Interviewer: The starting design is an antibody Fv against the Smr domain of endonuclease MutS2 from Streptococcus thermophilus.

Target: LDLRGKRYEEAMQELDAFIDQALLNNMSQVEIIHGIGTGVIRDAVTKYLRRHRHVKNFEYAPQSAGGSGCTIATLG

Starting design: VH: QVQLQQSGPELVKPGASVKMSCKASGYTFTDYLIGWVKQRTGQGLEWIGEIQPNKGDAYYNEKFKDKATLTADKSSNTAYMQLSSLTSEDSAVYFCARILSYSIPAFDYWGQGTTVTVSS VL: DIELTQSPASLSASVGETVTITCRASGNIYGVLAWYQQKQGKSPQLLVYKASTLADGVPSRFSGSGSGTQYSLKINSLQPEDFGSYYCQHDVDWDMWTFGGGTKLEIK

A model of the two together, with the target as the first chain:
């Protein structure tokens, strides 16, 4: 999922729909590209993932795969 | 219908601890976070922390992380808050409230509140 | 940290009047703002979320508006049951939910 360039409300709506769909498709891991920017979208994504009952853990991608501009979430 | 039923009032001495409960009904307890809010007499609202009942993870306002401990019991649909090392500053009404969704940060249903009075 | 400043702190109005309560954020909160009503001796109740969306069961005489740093709650045709305290709230800051200081609405 790529959220770069999205407005805050749009980004959060897309994230919510994406995670719902990923869970319905039994995906165990997803990538969320948010960028760094001012950090607002990154922080909002992180809080969403912390709160979600079906997000087992999450971490930034390796530098070769986007670093702190991308979060990899494990679902379950 | 969604309901959050809180435990009754507590009268406690300084230095003691108190544990209050928030029993949920009318919805799937593990689907929503429960937040906790403090209100001193005649004053505004202050967020203490929140808990994800399914995972058991709790997150705290830095101001309260050494004061409050949040837990949840999935088998009884009950969230708990323990306050430690009580002082007169802890005398307040404490509300539990359900967080509407993961992406919409609002408290859509509130318990009736638990009054804690710390007296010497 | 993004603070919320409500104004006025208290307000007196007559039944049938239209009143507006404001909430100013010290930084952009992107429309992520909720309004609560708290009647004397009761728990708060959600009125509005996402700045302008009415919660279920809230009368249409309530409306929320605003963006960026400036937000308002408007009550058209004030009713006797509307007096009490009103609080705004956001959670845009990394690690907390922030409430405004409140506005007490009294009936003349």
């Amino acid at each position: 999922l790529d959220l770069r360039g999205k407005r805050y409300e749009e980004a959060m709506q897309e994230l919510d729909a994406f995670i719902d769909q990923a869970l319905l498709n039994n995906m165990s891991q997803v990538e969320i590209i948010h960028g760094i920017g001012t950090g607002v979208i990154r922080d909002a994504v992180t809080k969403y993932l912390r709160r979600h009952r079906h997000v087992k853990n999450f971490e930034y991608a390796p530098q070769s795969a986007g670093g702190s501009g991308c979060t990899i979430a494990t679902l379950g | 219908q969604v309901q959050l039923q809180q435990s009754g009032p507590e009268l406690v001495k300084p230095g003691a601890s108190v544990k209050m409960s928030c029993k949920a009904s009318g919805y799937t307890f593990t689907d929503y976070l429960i937040g906790w809010v403090k209100q001193r007499t005649g004053q505004g609202l202050e967020w203490i922390g929140e808990i994800q009942p399914n995972k058991g993870d709790a997150y705290y306002n830095e101001k309260f992380k050494d004061k409050a401990t949040l837990t949840a019991d999935k088998s009884s649909n009950t969230a708990y808050m323990q306050l430690s090392s009580l002082t007169s500053e802890d005398s307040a009404v404490y509300f539990c409230a359900r967080i509407l969704s993961y992406s919409i940060p609002a408290f859509d249903y509130w318990g009736q509140g638990t009054t804690v009075t710390v007296s010497s | 940290d993004i603070e919320l400043t409500q104004s006025p702190a208290s307000l007196s109005a007559s039944v049938g009047e239209t009143v507006t309560i404001t909430c100013r954020a010290s930084g952009n909160i992107y429309g992520v703002l909720a309004w609560y009503q708290q009647k004397q001796g009761k728990s708060p109740q959600l009125l509005v979320y996402k700045a302008s969306t009415l919660a279920d069961g809230v009368p249409s005489r309530f409306s929320g508006s605003g963006s960026g740093t400036q937000y308002s709650l408007k009550i058209n045709s004030l009713q006797p049951e509307d007096f009490g305290s009103y609080y705004c709230q956001h959670d845009v800051d990394w690690d907390m939910w922030t409430f405004g200081g409140g506005t007490k609405l009294e009936i003349k």

How does it sit?

Designer: Numbering runs sequentially along each chain; HC and LC mark the binder's heavy and light chains, and unmarked residues are the target's. The HC loops surround the basic stretch from R50 to R53, where a helix ends. The LC loops cover that helix at D43, T46 and K47, and reach Y8 and E9 on another. All structures and outcomes here are computed, and none has been tested experimentally.

Interviewer: HC D31, in CDR-H1, forms a salt bridge with target R53. Is HC D31T worth synthesizing for tighter binding?

Designer: Probably not; predicted binding looks unchanged, so the starting design remains the incumbent, our best so far. Threonine only grazes R53, which suggests the salt bridge contributes little.

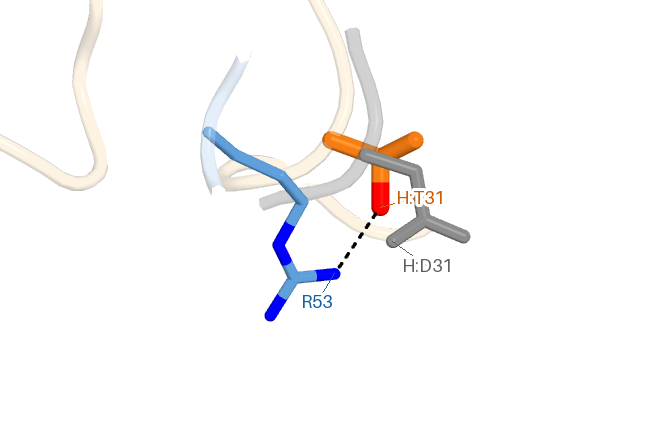
HC D31T beside target R53, with the old side chain gray, the new one orange and the target blue. Only one of the repeated predictions is pictured each time, with dashes for its possible hydrogen bonds; only those that persist from model to model count as bonds in the text.

Interviewer: LC D91, in CDR-L3, pairs with target R51 and hydrogen-bonds through backbone to K47. Is binding lost with LC D91N?

Designer: Yes, predicted binding declines. Asparagine keeps no stable target contact, and other contacts rearrange across both chains. Since its shape resembles aspartate's, the missing charge opposite R51 is the likely cause.

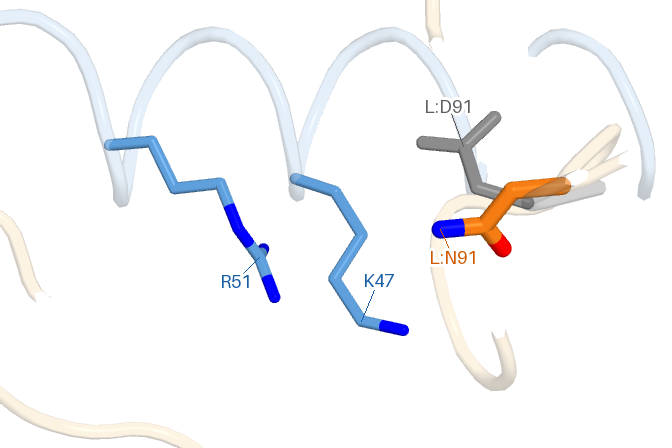
LC D91N with target K47 and R51.

Interviewer: LC W94, in the same loop, rests against target D43, T46 and K47. Would LC W94L help or hurt?

Designer: It is predicted to help, and this candidate becomes the incumbent. Leucine keeps those contacts and adds a backbone hydrogen bond to R50. A slimmer side chain may let the loop settle against the helix.

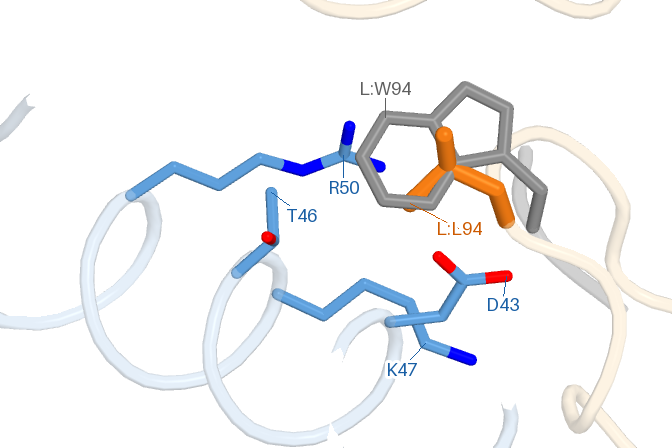
LC W94L with target D43, T46, K47 and R50.

Interviewer: HC L33 touches target R51. HC Y102, in CDR-H3, lies against Y48, R51 and H52 and hydrogen-bonds to the R53 backbone. Would HC L33D+Y102K hurt how the binder sticks?

Designer: Yes, it's predicted to hurt. Aspartate hardly reaches R51, and lysine keeps the packing but loses the R53 bond. HC T30 and HC Q52 also give up their hydrogen bonds to R53 and R51, respectively. Either substitution could be responsible.

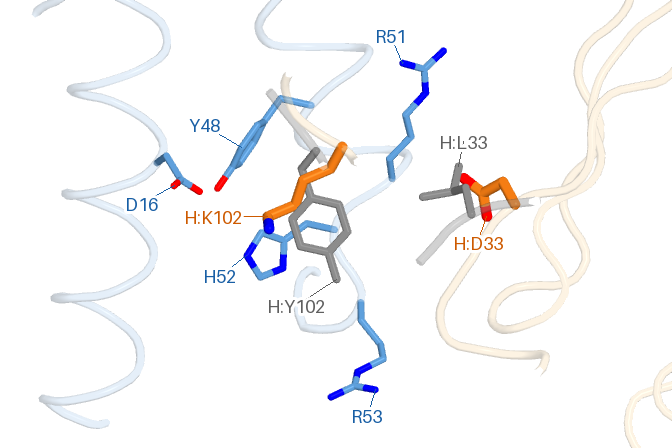
HC L33D+Y102K with target D16, Y48, R51, H52 and R53.

Interviewer: LC Y30, in CDR-L1, covers target Y8 and V40. Is LC Y30R worth making?

Designer: No, it is expected to bind worse. Arginine reaches both residues, but the backbone bonds from LC V92 to K47 and LC L94 to R50 disappear. A flexible, charged chain probably suits this nonpolar patch less than a ring.

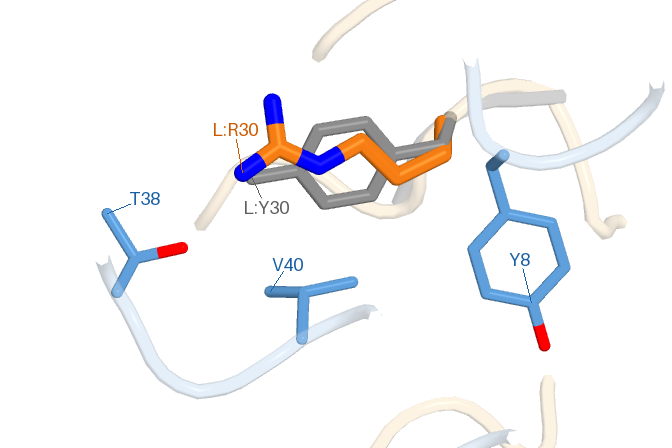
LC Y30R with target Y8, T38 and V40.

Interviewer: Back to HC Y102, with its packing around target Y48 and its bond to the R53 backbone. Do we lose binding with HC Y102R?

Designer: Yes, in the prediction. Arginine retains the packing, gains salt bridges to D16 and D20, and hydrogen-bonds to Y48 and H52. Yet the R53 bond goes, as do those from HC Q52 to R51 and LC L94 to R50. The new charge pairs apparently cannot replace them.

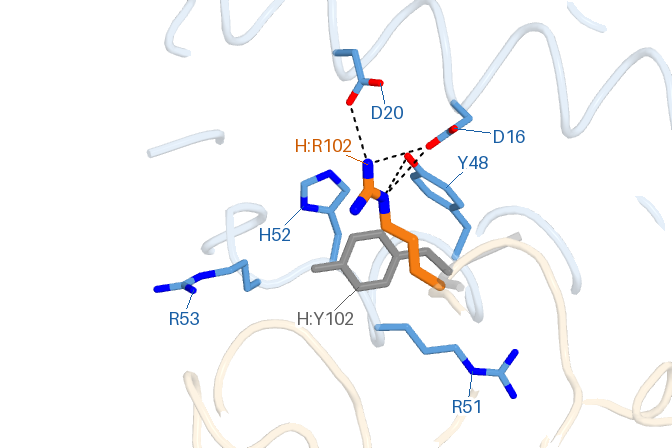
HC Y102R with target D16, D20, Y48, R51, H52 and R53.

Interviewer: The incumbent still has LC Y30 over target Y8 and V40. Does LC Y30T help or hurt?

Designer: It hurts predicted binding. Threonine touches Y8 but misses V40, and LC L94 again loses its R50 bond. Together with the arginine result, this suggests the patch favors a broad aromatic face.

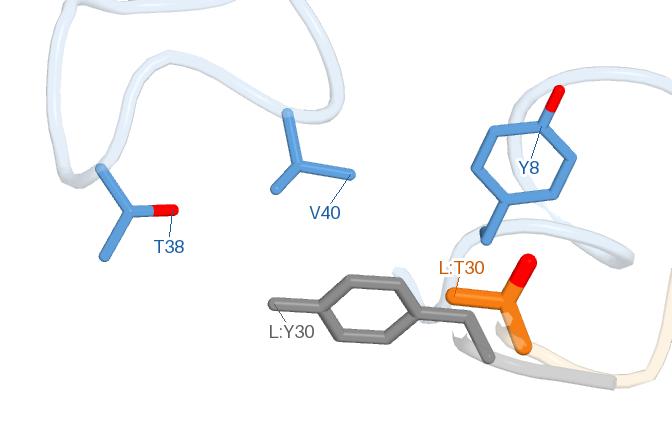
LC Y30T with target Y8, T38 and V40.

Interviewer: HC N54, in CDR-H2, leans on target R53 and hydrogen-bonds to its backbone. Would HC N54F hurt?

Designer: No, it's predicted to help, actually, and becomes the incumbent. Phenylalanine gives up the hydrogen bond but stays against R53. It may offer arginine's long side chain a better surface to lie on.

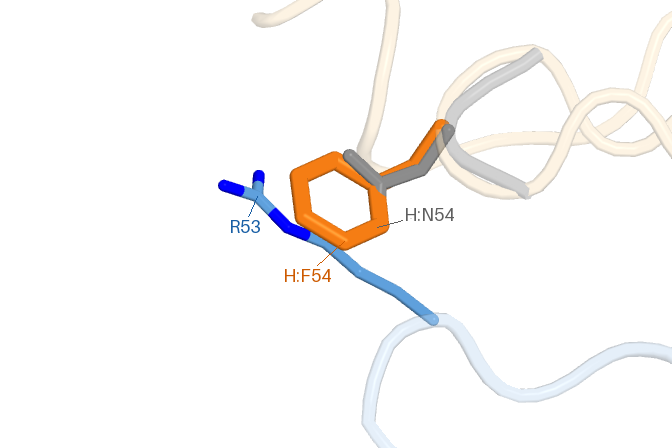
HC N54F with target R53.

Interviewer: HC A106, in CDR-H3, has no lasting target contact, while LC V92 makes a backbone bond to K47. Is HC A106V+LC V92I worth synthesizing?

Designer: Likely yes; predicted binding improves, and both substitutions carry forward. Isoleucine keeps the K47 bond and reaches Y8. HC V106 stays off the target, but nearby HC S103 now meets D16 and HC P105 meets R51. Added nonpolar contact, a shift in CDR-H3, or both could explain the gain.

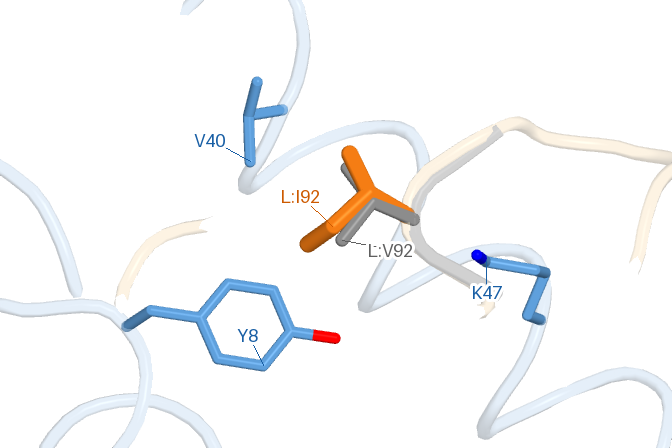
LC V92I with target Y8, V40 and K47.

Interviewer: HC Y102 still contacts target Y48, R51, H52 and the R53 backbone. Is binding lost with HC Y102F?

Designer: Yes, predicted binding falls sharply. The ring keeps its packing, but the R53 bond vanishes and HC S103 loses touch with M12. Only the hydroxyl is removed, so it probably anchors the loop.

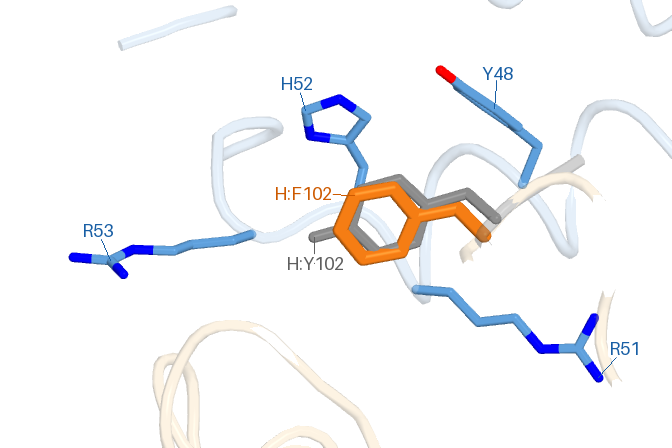
HC Y102F with target Y48, R51, H52 and R53.

Interviewer: HC Q52 bonds to the target's R51 backbone and rests against R51 and R53. HC K55 bonds to the backbone of R50, H52 and V55. Would HC Q52N+K55R help or hurt?

Designer: The prediction is that it hurts. Those hydrogen bonds survive, but the shorter asparagine loses the packing against both arginines. That may be the cost, though a poorer fit of HC R55 can't be excluded.

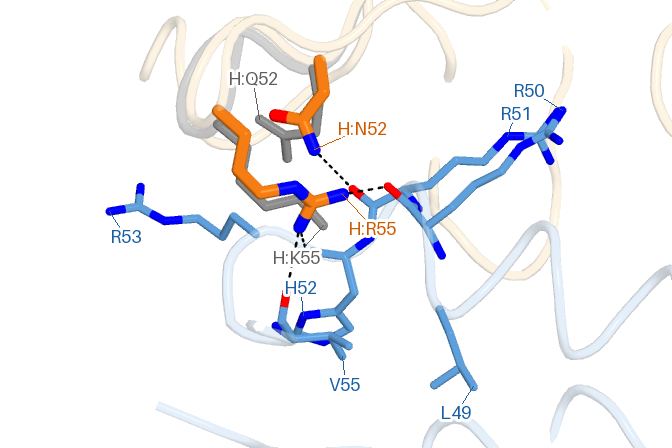
HC Q52N+K55R with target R50, R51, H52, R53 and V55.

Interviewer: LC D93 makes a backbone bond to target K47. LC L94 touches D43, T46 and K47 and bonds to R50. Would LC D93E+L94M hurt?

Designer: No real effect is expected, so the incumbent stays. Glutamate keeps the K47 bond, methionine keeps the packing without the R50 bond, and LC I92 reaches V40. That R50 bond seems dispensable here, so leucine's earlier advantage may owe more to shedding tryptophan's bulk.

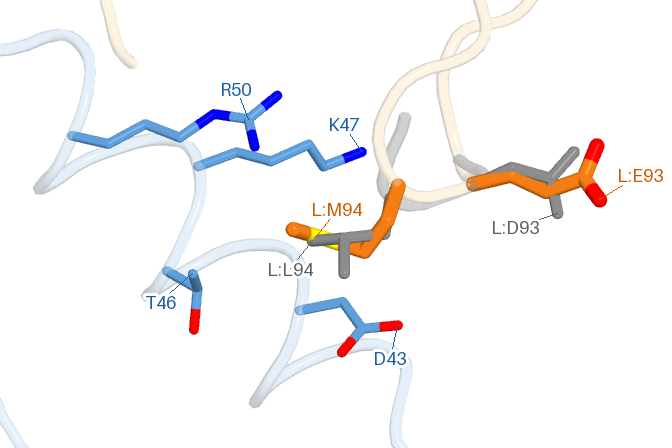
LC D93E+L94M with target D43, T46, K47 and R50.

Interviewer: HC K55 holds the target backbone at R50, H52 and V55, and HC S103 touches M12, D16 and Y48. Is HC K55D+S103G worth making?

Designer: No, it is predicted to bind far worse. Aspartate makes no lasting contact, glycine only brushes M12 and Y48, and HC Q52 stops packing against R51. Backbone carbonyls at a helix end suit a positive hydrogen-bond donor, which aspartate is not, but the glycine may share the blame.

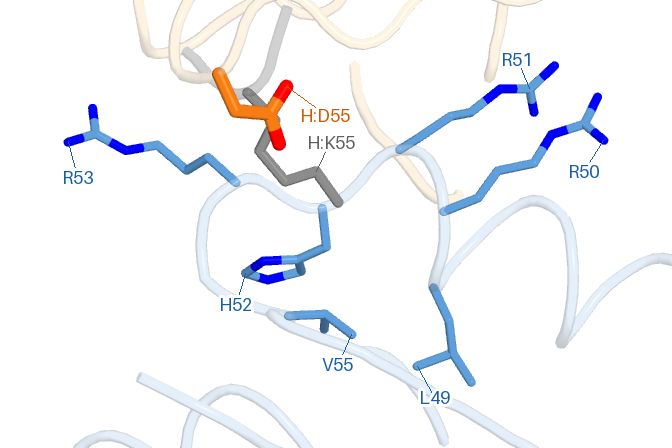
HC K55D with target R50, R51, H52, R53 and V55.

Interviewer: Take HC Y102 again, lying against target Y48, R51 and H52 and bonded to R53. Does binding drop with HC Y102N?

Designer: Yes, modelled binding declines. Asparagine keeps those neighbors but lacks the R53 bond, and HC Q52 loses its bond to R51. Tyrosine's reach probably matters as well as its polarity. The contacts don't explain why the drop is larger with phenylalanine.

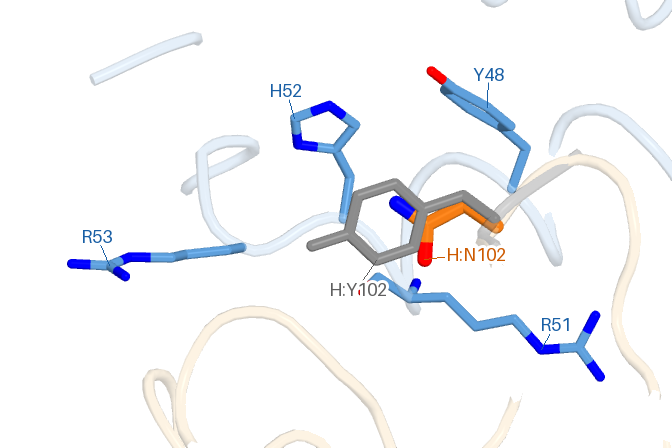
HC Y102N with target Y48, R51, H52 and R53.

Interviewer: HC F54 lies against target R53. Would HC F54E help or hurt?

Designer: Neither, really, as predicted; the incumbent keeps phenylalanine. Glutamate stays alongside R53 and adds a salt bridge. Charge pairing seems able to stand in for the ring.

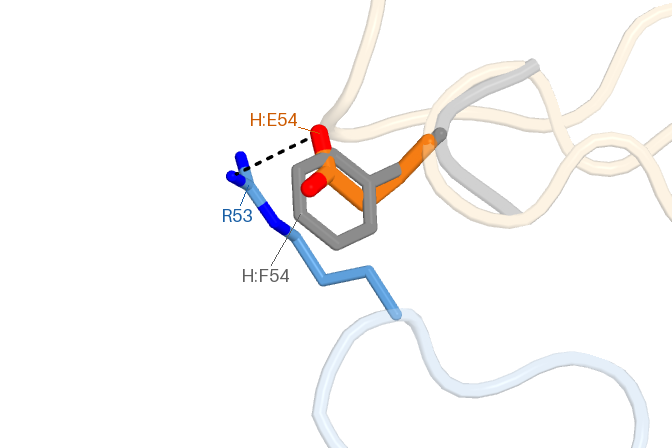
HC F54E with target R53.

Interviewer: Which design comes out best overall?

Designer: The one carrying HC N54F+A106V and LC V92I+W94L. Its predicted binding is far better than the starting design's, and its modelled interface is confident.

Final design: VH: QVQLQQSGPELVKPGASVKMSCKASGYTFTDYLIGWVKQRTGQGLEWIGEIQPFKGDAYYNEKFKDKATLTADKSSNTAYMQLSSLTSEDSAVYFCARILSYSIPVFDYWGQGTTVTVSS VL: DIELTQSPASLSASVGETVTITCRASGNIYGVLAWYQQKQGKSPQLLVYKASTLADGVPSRFSGSGSGTQYSLKINSLQPEDFGSYYCQHDIDLDMWTFGGGTKLEIK

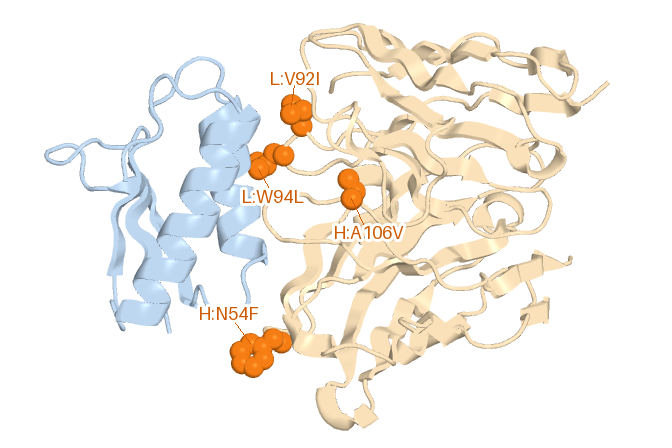
The whole final complex, with the target pale blue, the binder pale orange and side chains that differ from the start as orange spheres.

Interviewer: What does this target want from a binder?

Designer: The predictions favor tyrosine at HC 102, reaching the R53 backbone, an acid at LC 91 facing R51, and tyrosine at LC 30 over Y8 and V40. They prefer leucine to tryptophan at LC 94 against the helix, and accept phenylalanine or glutamate at HC 54 beside R53.

From paired substitutions, and so less firmly, they support keeping HC L33, HC Q52, HC K55 and HC S103, and adopting LC I92 with HC V106. HC 31 tolerates losing its charge. They argue against neutralizing LC D91, putting an acid against the helix end at HC 55, or trading the HC Y102 hydrogen bond away, even for new salt bridges.